# Tuning a minibinder against a cyanobacterial chagasin-domain protein

The target is a proteinase inhibitor I42 chagasin domain-containing protein from Cyanophyceae, possibly one domain of it: MLSVLPSRQLEIVGQQYLLNIIDRRDTVPNGWRFQLQNKREGGLVPGGFKLRLATESRGSLSEAEAVATKAQQRLYIDVVLQPETTVVWEIEPLPDNYQREILIF

The starting design is a 63-residue minibinder: DDDFKNFILAFSEYFDEDSEDEDAIIYRVAILDLDGNLVGVVYGKTQEEAMEKLKEKVKELLQ

Backbone model:
Amino acid sequence: MLSVLPSRQLEIVGQQYLLNIIDRRDTVPNGWRFQLQNKREGGLVPGGFKLRLATESRGSLSEAEAVATKAQQRLYIDVVLQPETTVVWEIEPLPDNYQREILIF
Amino acid sequence: DDDFKNFILAFSEYFDEDSEDEDAIIYRVAILDLDGNLVGVVYGKTQEEAMEKLKEKVKELLQ
């Protein structure tokens, strides 16, 4: 089971961001948050950025998506998963250092 | 509660571009089967409304 520990540092269009995977199971059973934020204090996630979650089997990806409709401090998806669910996260624009990561919950 | 065990739920929110309140939020819940296929989407102008619609939609999906 993956728990929230190290942030993933991402370079997107010349700026650095953090992707956090936050364990919310104390509040919501099987709950997790995937959250993108600017690494720079006071920095924003630009409008148009997208955070997307998919299963390893690559079902319909576009509908498990969060979009920043304007510049905002964070962009997130809260999910309720079942045990052994396999998740891949994606971000648009594609981070320069993106590496496909398969997470098992 | 047990109605949700066969689904993956994805909760997101975004600013309502069509609202007179520029800080208004639309709450969205995507309902996926365990293979990751989208089987339903519900919306609410409050989290409570979205949750109520989620519960109703899940019951419909389970027949």
């Amino acid at each position: 089971m993956l728990s929230v520990l190290p942030s993933r540092q991402l370079e997107i269009v010349g700026q650095q961001y953090l992707l956090n995977i936050i364990d919310r199971r104390d509040t919501v059973p099987n709950g997790w948050r995937f959250q993108l934020q600017n690494k720079r204090e006071g920095g924003l996630v630009p409008g148009g950025f997208k955070l997307r979650l998919a299963t390893e089997s690559r079902g319909s990806l576009s509908e498990a998506e969060a979009v920043a409709t304007k510049a905002q401090q964070r962009l997130y998806i809260d999910v309720v998963l079942q045990p052994e669910t396999t998740v891949v996260w994606e971000i648009e624009p594609l981070p320069d250092n993106y590496q496909r990561e398969i997470l098992i919950f | 509660d047990d109605d949700f065990k066969n689904f993956i739920l994805a909760f997101s929110e975004y600013f309502d571009e069509d609202s007179e309140d520029e800080d208004a939020i639309i709450y969205r819940v995507a309902i996926l089967d365990l293979d990751g296929n989208l089987v339903g989407v519900v919306y609410g102008k409050t989290q409570e409304e979205a949750m109520e619609k989620l519960k109703e939609k899940v019951k419909e999906l389970l027949q």

The site combines a target strand, Tyr76 to Val80, with neighbouring strand and loop residues. The binder's first strand pairs with it, Leu9 and Phe11 making backbone hydrogen bonds to target Val80 and Asp78. Binder Arg28 and Asp23 form salt bridges with target Glu63 and Lys70.

All structures and effects on binding here are a model's plausible guesses, and none has been measured. Each design is compared with its parent, the best design so far. Mutations are always in the binder, and target residues are marked as such.

## 1. What does F15Q+E17F+N37H do to the first strand and loops?

The predicted result is essentially unchanged, and the parent stays. Phe15 lies against target Lys70 and hydrogen-bonds through its backbone to target Thr69, while glutamine keeps neither contact. Phe17 and His37 find no lasting partner. Elsewhere, hydrogen bonds to target Tyr76 and Ser57 disappear, perhaps offset by new packing of Phe11 on target Val79.

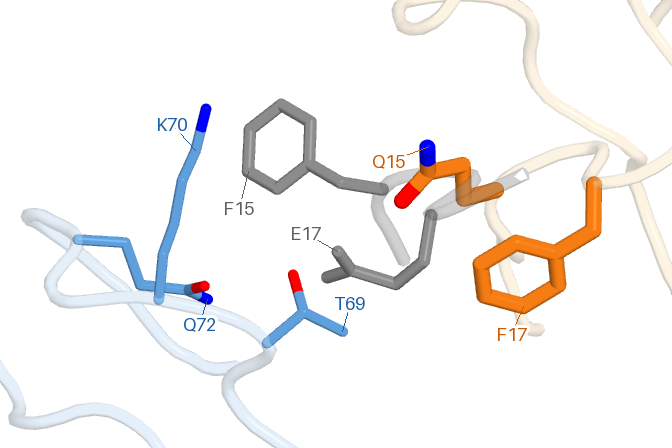
F15Q+E17F near target Thr69, Lys70 and Gln72, with old side chains gray, new ones orange and target residues blue. These views use one predicted model apiece and draw its polar contacts as dashes; the text goes by what most predictions agree on, which may be fewer bonds.

## 2. How does F7S+L9Y+F15L fare along the first strand?

It brings a large predicted loss, with no reliable placement on the target. In the parent, Leu9 packs against target Val80, where tyrosine may be too bulky. The aromatic rings at 7 and 15 also go, so the cause remains open.

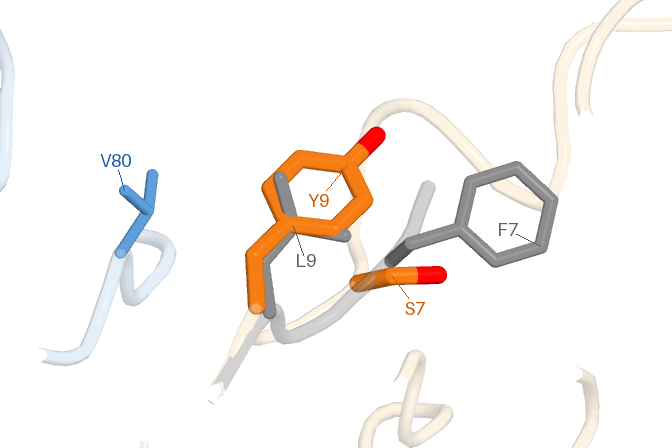
L9Y+F7S beside target Val80, overlaid on the parent's pose.

## 3. What follows from F15W+N37H+L38I in the strand and a loop?

The predicted loss is large, and the binding position becomes uncertain. His37 appeared in design 1 without overall cost, which points toward the other two mutations. Tryptophan may fit poorly against target Lys70, or β-branched isoleucine may disturb the packing of position 38 on target Glu63.

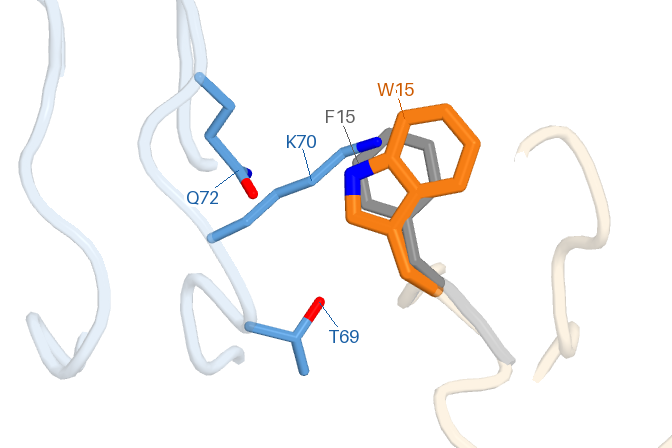
F15W near target Thr69, Lys70 and Gln72, overlaid on the parent's pose.

## 4. What about the chemically modest set L9I+F11Y+L34V?

A large loss is predicted, without a dependable pose. Leu9 and Phe11 both pair with the target strand and pack on target Val80, while Leu34 rests on target Gln82. Moving a branch, adding a hydroxyl and shortening a side chain may together spoil a close fit.

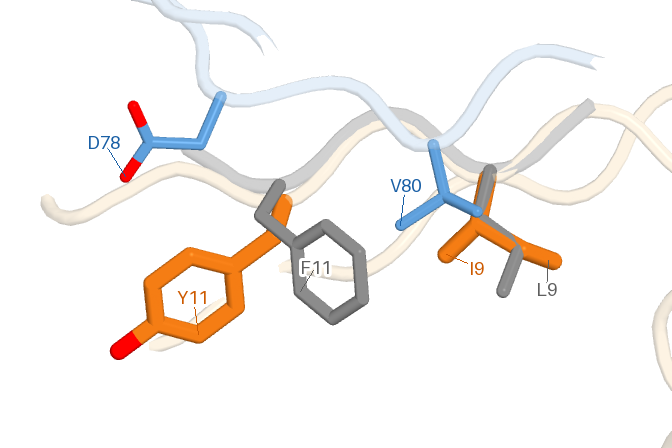
F11Y+L9I beside target Asp78 and Val80, overlaid on the parent's pose.

## 5. What happens when F7H+Y14H+L34I introduces two histidines?

The design suffers a large predicted loss and has no trustworthy pose. In the parent, the Phe7 backbone and Leu34 side chain both meet target Gln82, whereas Tyr14 only grazes the target. Changing both partners of that glutamine may unsettle this end of the interface.

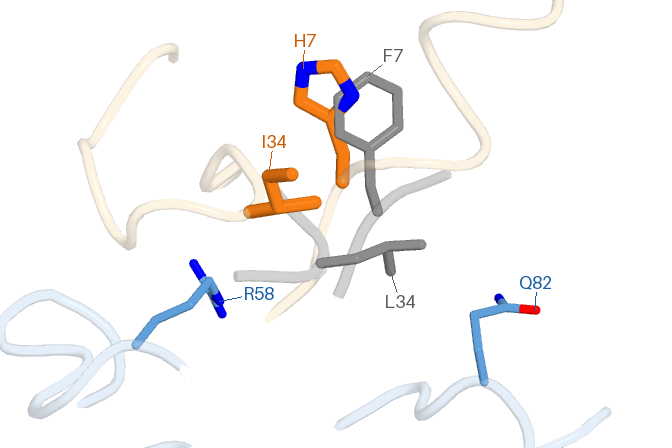
L34I+F7H near target Arg58 and Gln82.

## 6. How does A30L+V41A play out in the second and third strands?

It gives a predicted loss, and the docking becomes uncertain. Ala30 only brushes target Glu63, and Val41 has no persistent target contact, so the contacts explain little. Swapping side-chain volumes might disturb the binder's own sheet.

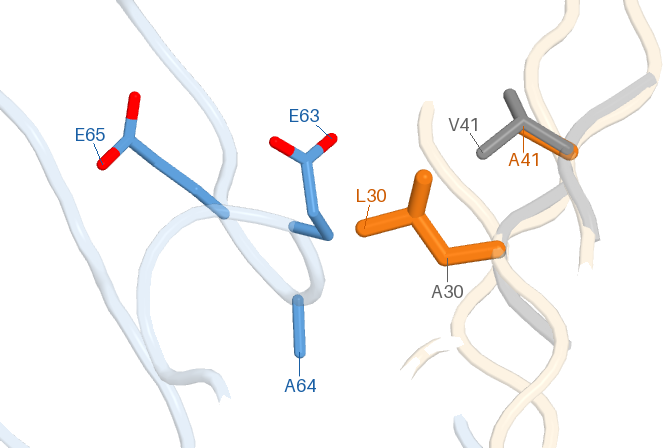
A30L+V41A near target Glu63, Ala64 and Glu65, overlaid on the parent's pose.

## 7. What does I8L+F15P+V39L do within the strands?

The outcome is a large predicted loss, with no secure placement. Proline lacks a backbone NH and fits strands poorly, making it a suspect where Phe15 hydrogen-bonds to target Thr69. Leucine at 8 could also alter the packing on target Thr85.

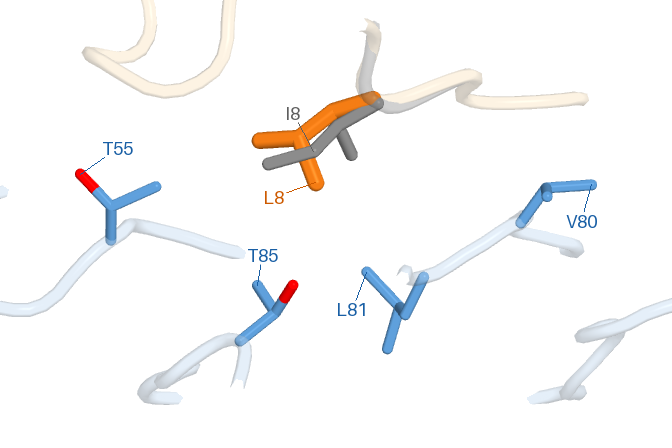
I8L near target Thr55, Val80, Leu81 and Thr85.

## 8. How does the binder respond to I8V+L9K+R28K?

Predicted binding shows a large loss, and no convincing pose emerges. Lysine at 9 brings charge to the nonpolar contact with target Val80, and valine offers target Thr85 less surface. Lysine at 28 keeps the charge but may not reproduce arginine's grip on both the side chain and backbone of target Glu63.

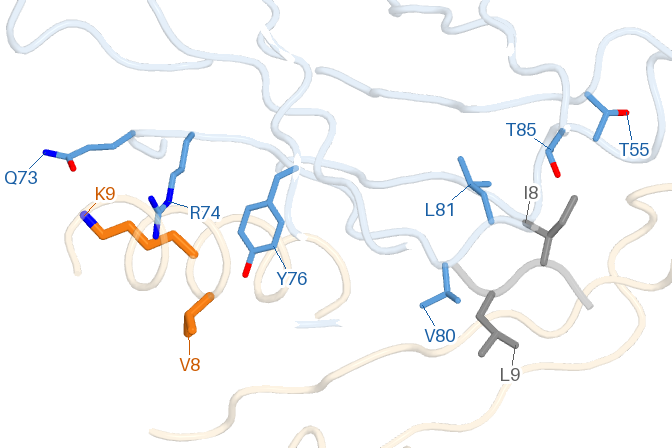
L9K+I8V near target Tyr76, Val80 and Thr85, overlaid on the parent's pose.

## 9. What comes of two tryptophans, L9W+E22W?

They produce a large predicted loss and an unreliable pose. Glu22 scarcely reaches target Lys70, so the central Leu9 is the likelier culprit. Every replacement there so far has accompanied a large loss, suggesting that leucine's shape suits target Val80, though none was tested alone.

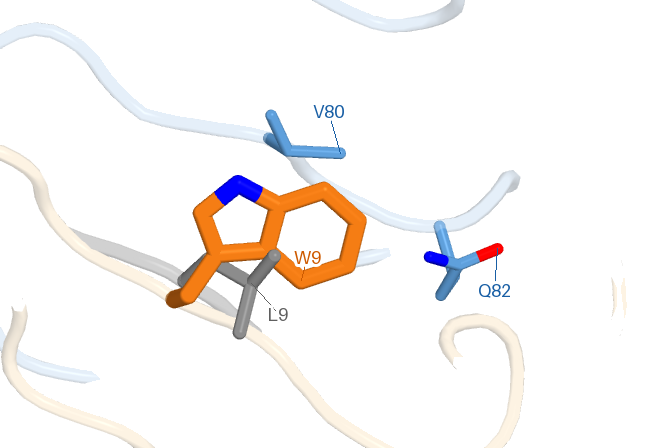
L9W beside target Val80 and Gln82, overlaid on the parent's pose.

## 10. Where does S12I+E13R+N37K take the first strand and a loop?

It yields a predicted gain and becomes the parent. Ser12 touches only target Ala66, whereas Ile12 packs on target Ala64, Glu65, Ala66 and Ile77. A strand-favoring, nonpolar side chain plausibly fills this patch better. Arg13 retains the hydrogen bond and packing with target Tyr76, and Lys37 makes no lasting contact. The added positive charge might also help near the acidic site, so the credit stays shared.

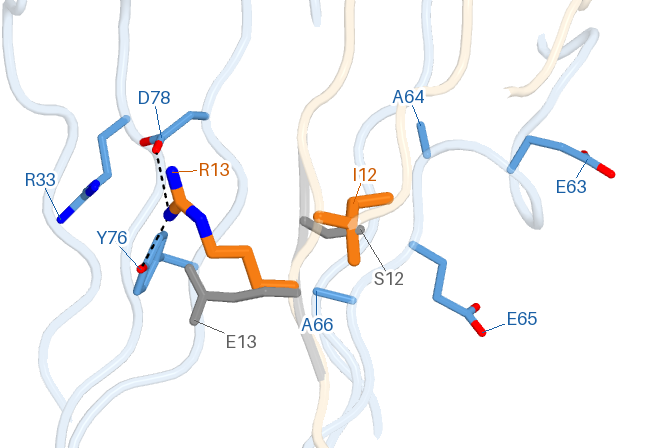
S12I+E13R near target Ala64, Glu65, Ala66, Tyr76 and Asp78.

## 11. What is the effect of F11D+R28Q in the first two strands?

The effect is a large predicted loss, with no credible docking. Aspartate removes the ring that packs on target Asp78 and Val80, and probably repels that aspartate. Glutamine removes the positive charge beside target Glu63.

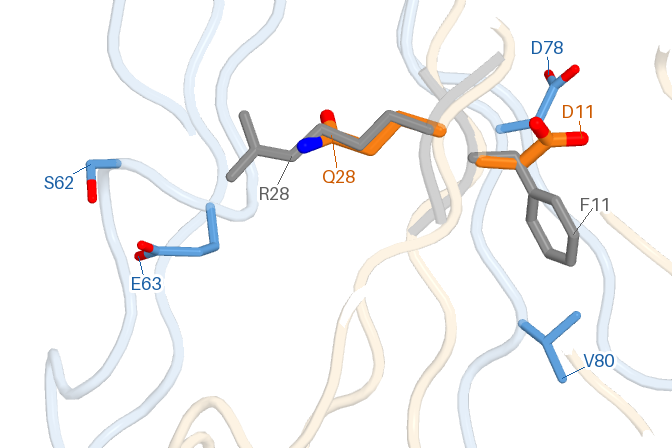
F11D+R28Q near target Glu63, Asp78 and Val80, overlaid on the parent's pose.

## 12. What happens when Y14E+D35N moves a negative charge?

A gain is predicted, and both mutations carry forward. The contacts do not explain it. Asn35 keeps the backbone hydrogen bonds to target Thr55 and Ser57, and Glu14 makes no steady contact where tyrosine made only slight ones. Arg13 even lets go of target Tyr76, and Ile12 of target Glu65.

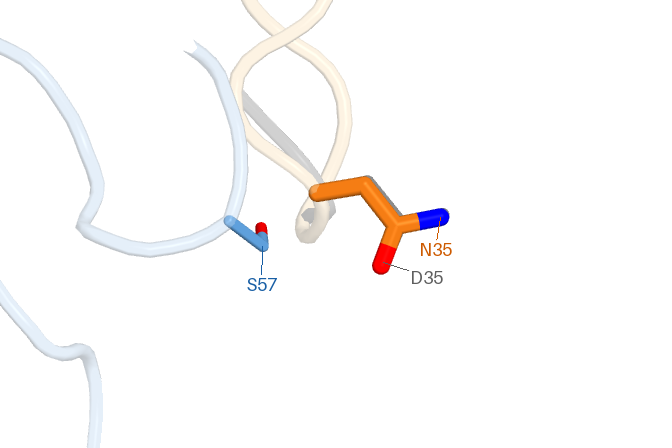
D35N beside target Ser57.

## 13. What does F4W+Q47E do in the opening loop and the helix?

This pair gives a predicted gain and is the new parent. Trp4 keeps phenylalanine's backbone hydrogen bond to target Gln82 and adds packing on target Val80, while Arg13 recovers its hydrogen bond to target Tyr76. Position 47 has no steady target contact before or after, so the larger ring is the likelier, though unisolated, cause.

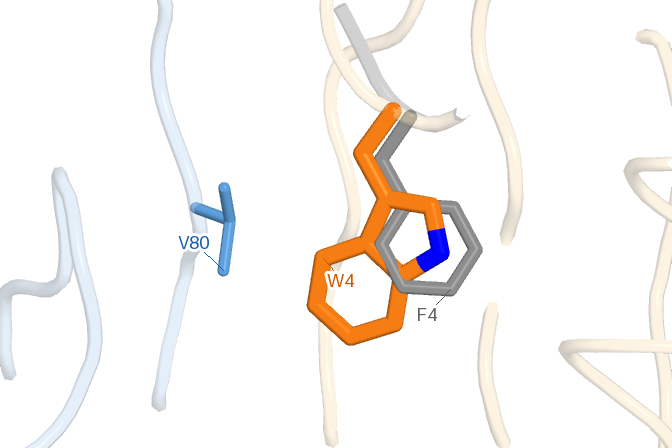
F4W beside target Val80.

## 14. How do the loops take F7E+D23G+G36L?

They incur a large predicted loss, leaving the pose in doubt. Glycine at 23 cannot form the salt bridge with target Lys70, and glutamate replaces a nonpolar ring at 7. Gly36 skims target Thr55 and Ser60, where leucine may crowd the surface or strain the loop.

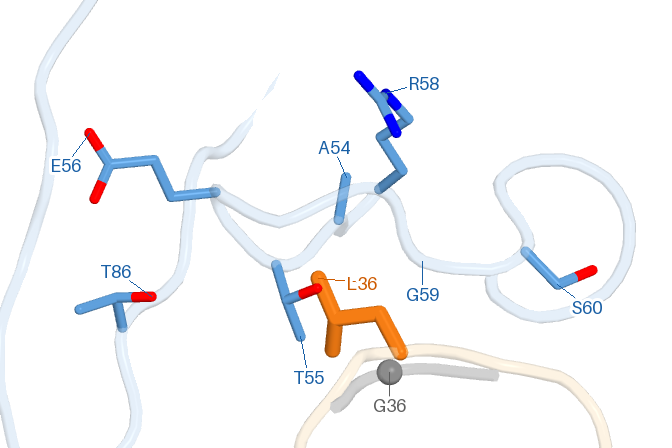
G36L near target Thr55, Gly59 and Ser60, overlaid on the parent's pose.

## 15. What results when I8S+N35W shrinks one residue and enlarges another?

A large predicted loss results, without a well-defined pose. Serine gives up most of the nonpolar surface that Ile8 lays on target Thr85. Asn35 lightly touches target Thr55 and Ser57 in this parent, and tryptophan may not fit there.

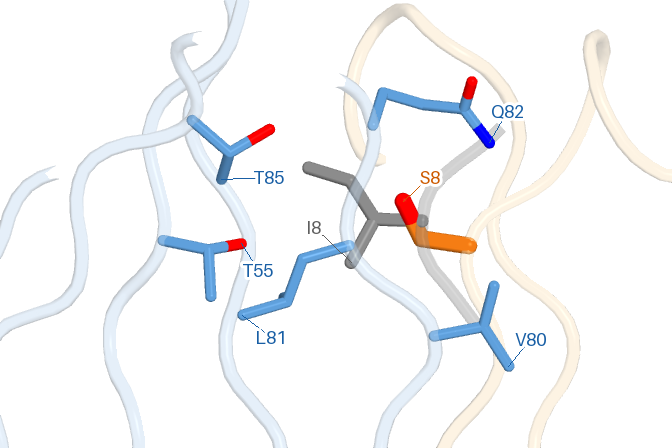
I8S near target Val80, Leu81, Gln82 and Thr85.

## 16. What does D18E+L32Y+V39L bring to a loop and the later strands?

It brings a predicted gain, and all three mutations are kept. Leu32 has no lasting target contact, but Tyr32 packs on target Leu61 and Ser62 and hydrogen-bonds to the backbone of target Ser62 and Ala64. A ring tipped with a hydroxyl suits such a loop, and may outweigh the packing lost on target Glu63 and Ala64. Glu18 and Leu39 have no steady target partner, though indirect effects remain possible.

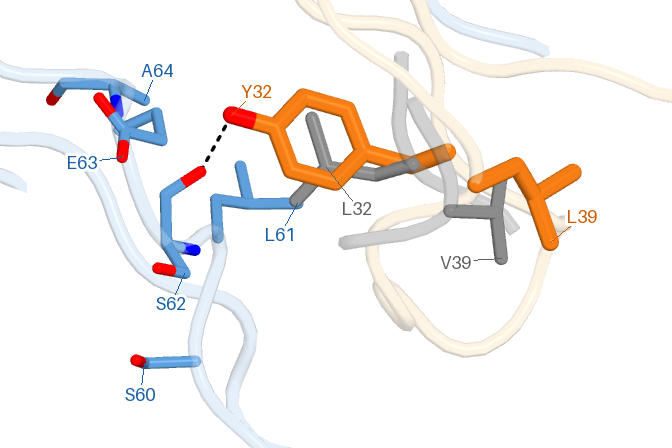
L32Y+V39L near target Leu61, Ser62, Glu63 and Ala64.

## 17. What happens with R13E+E14Q+Y32F in the first two strands?

The model predicts a large loss, and the binder moves to a different pose. Phe32 now packs on target Leu5 and Pro6, while Glu13 and Gln14 merely graze target Arg100 and Gln99. Removing the hydroxyl at 32 while reversing the charge beside target Tyr76 may weaken the original site's hold.

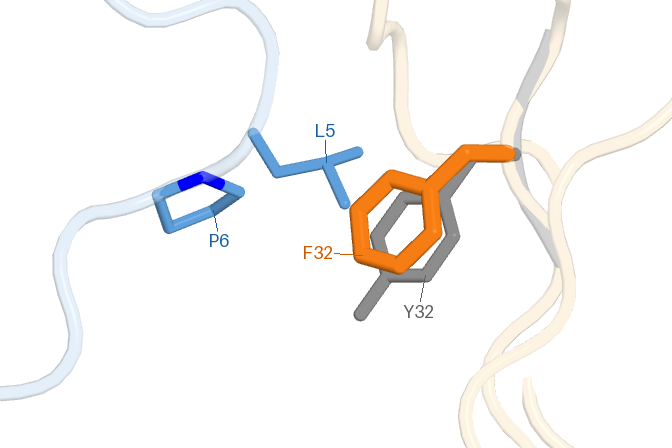
Y32F beside target Leu5 and Pro6, with the parent overlaid on this design's pose.

## 18. What do two phenylalanines, W4F+Y32F, change?

They cause a predicted loss. Phe4 keeps the backbone bond to target Gln82 but no longer packs on target Val80. Phe32 packs on target Leu61, Glu63 and Ala64 without tyrosine's hydrogen bonds, and extra packing elsewhere apparently cannot compensate. The binder stays at the site, so Y32F alone is unlikely to explain the move in design 17.

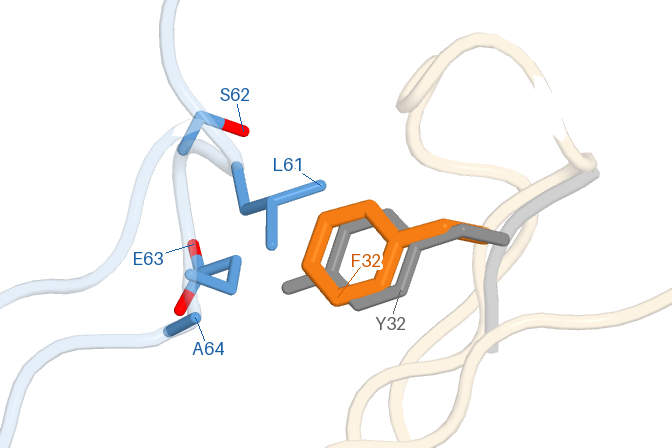
Y32F near target Leu61, Ser62, Glu63 and Ala64.

## 19. How does R28H+Y32V+L34T fare around the second strand?

The predicted loss is large, with no dependable placement. Arg28 forms a salt bridge with target Glu63 and bonds to the backbone of target Glu63 and Glu65, a job that shorter, mostly neutral histidine probably cannot do. Valine lacks tyrosine's reach and hydroxyl, and threonine offers target Gln82 less packing surface.

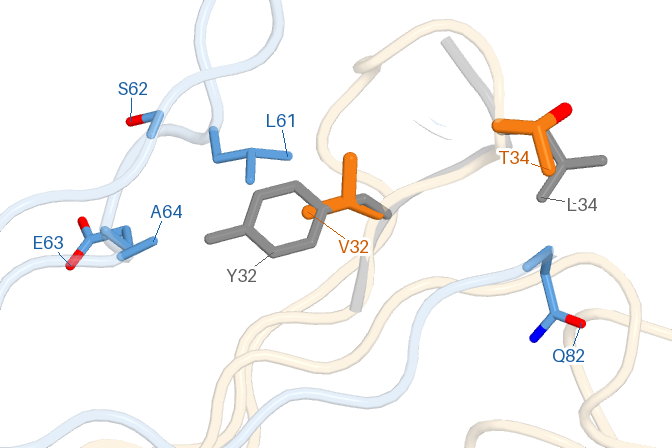
Y32V+L34T near target Leu61, Ser62, Ala64 and Gln82, overlaid on the parent's pose.

## The best design and what the target wants

Design 16 is the best overall, with a large predicted gain over the start and a confidently modelled interface. It carries F4W+S12I+E13R+Y14E+D18E+L32Y+D35N+N37K+V39L+Q47E.

Its sequence is: DDDWKNFILAFIREFDEESEDEDAIIYRVAIYDLNGKLLGVVYGKTEEEAMEKLKEKVKELLQ

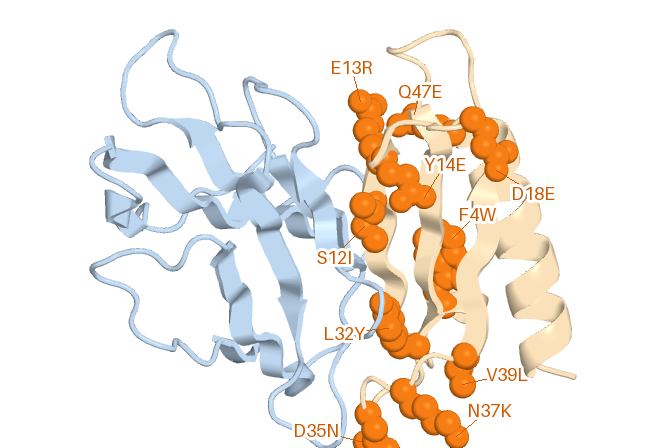
The final complex, with the target pale blue, the binder pale orange and side chains that differ from the start as orange spheres.

Since mutations came in groups, each position's role is an inference. The predictions favor a first strand paired with target Asp78 and Val80 through Leu9 and Phe11, with nonpolar side chains around it: Trp4 on target Val80, Ile8 on target Thr85, and Ile12 on target Ala66 and Ile77. Phe7 and Leu34 hold the end at target Gln82.

They also favor well-placed polar groups: arginine at 28 for target Glu63, aspartate at 23 for target Lys70, and tyrosine at 32 for the backbone of target Ser62 and Ala64. Arg13 meets target Tyr76 and Phe15 meets target Lys70, though both contacts can lapse without an overall predicted loss.

The predictions argue against reshaping or charging positions 9 and 11, shrinking Ile8, putting proline in the pairing strand, crowding the loop at 35 and 36, or giving up Arg28 or the hydroxyl of Tyr32.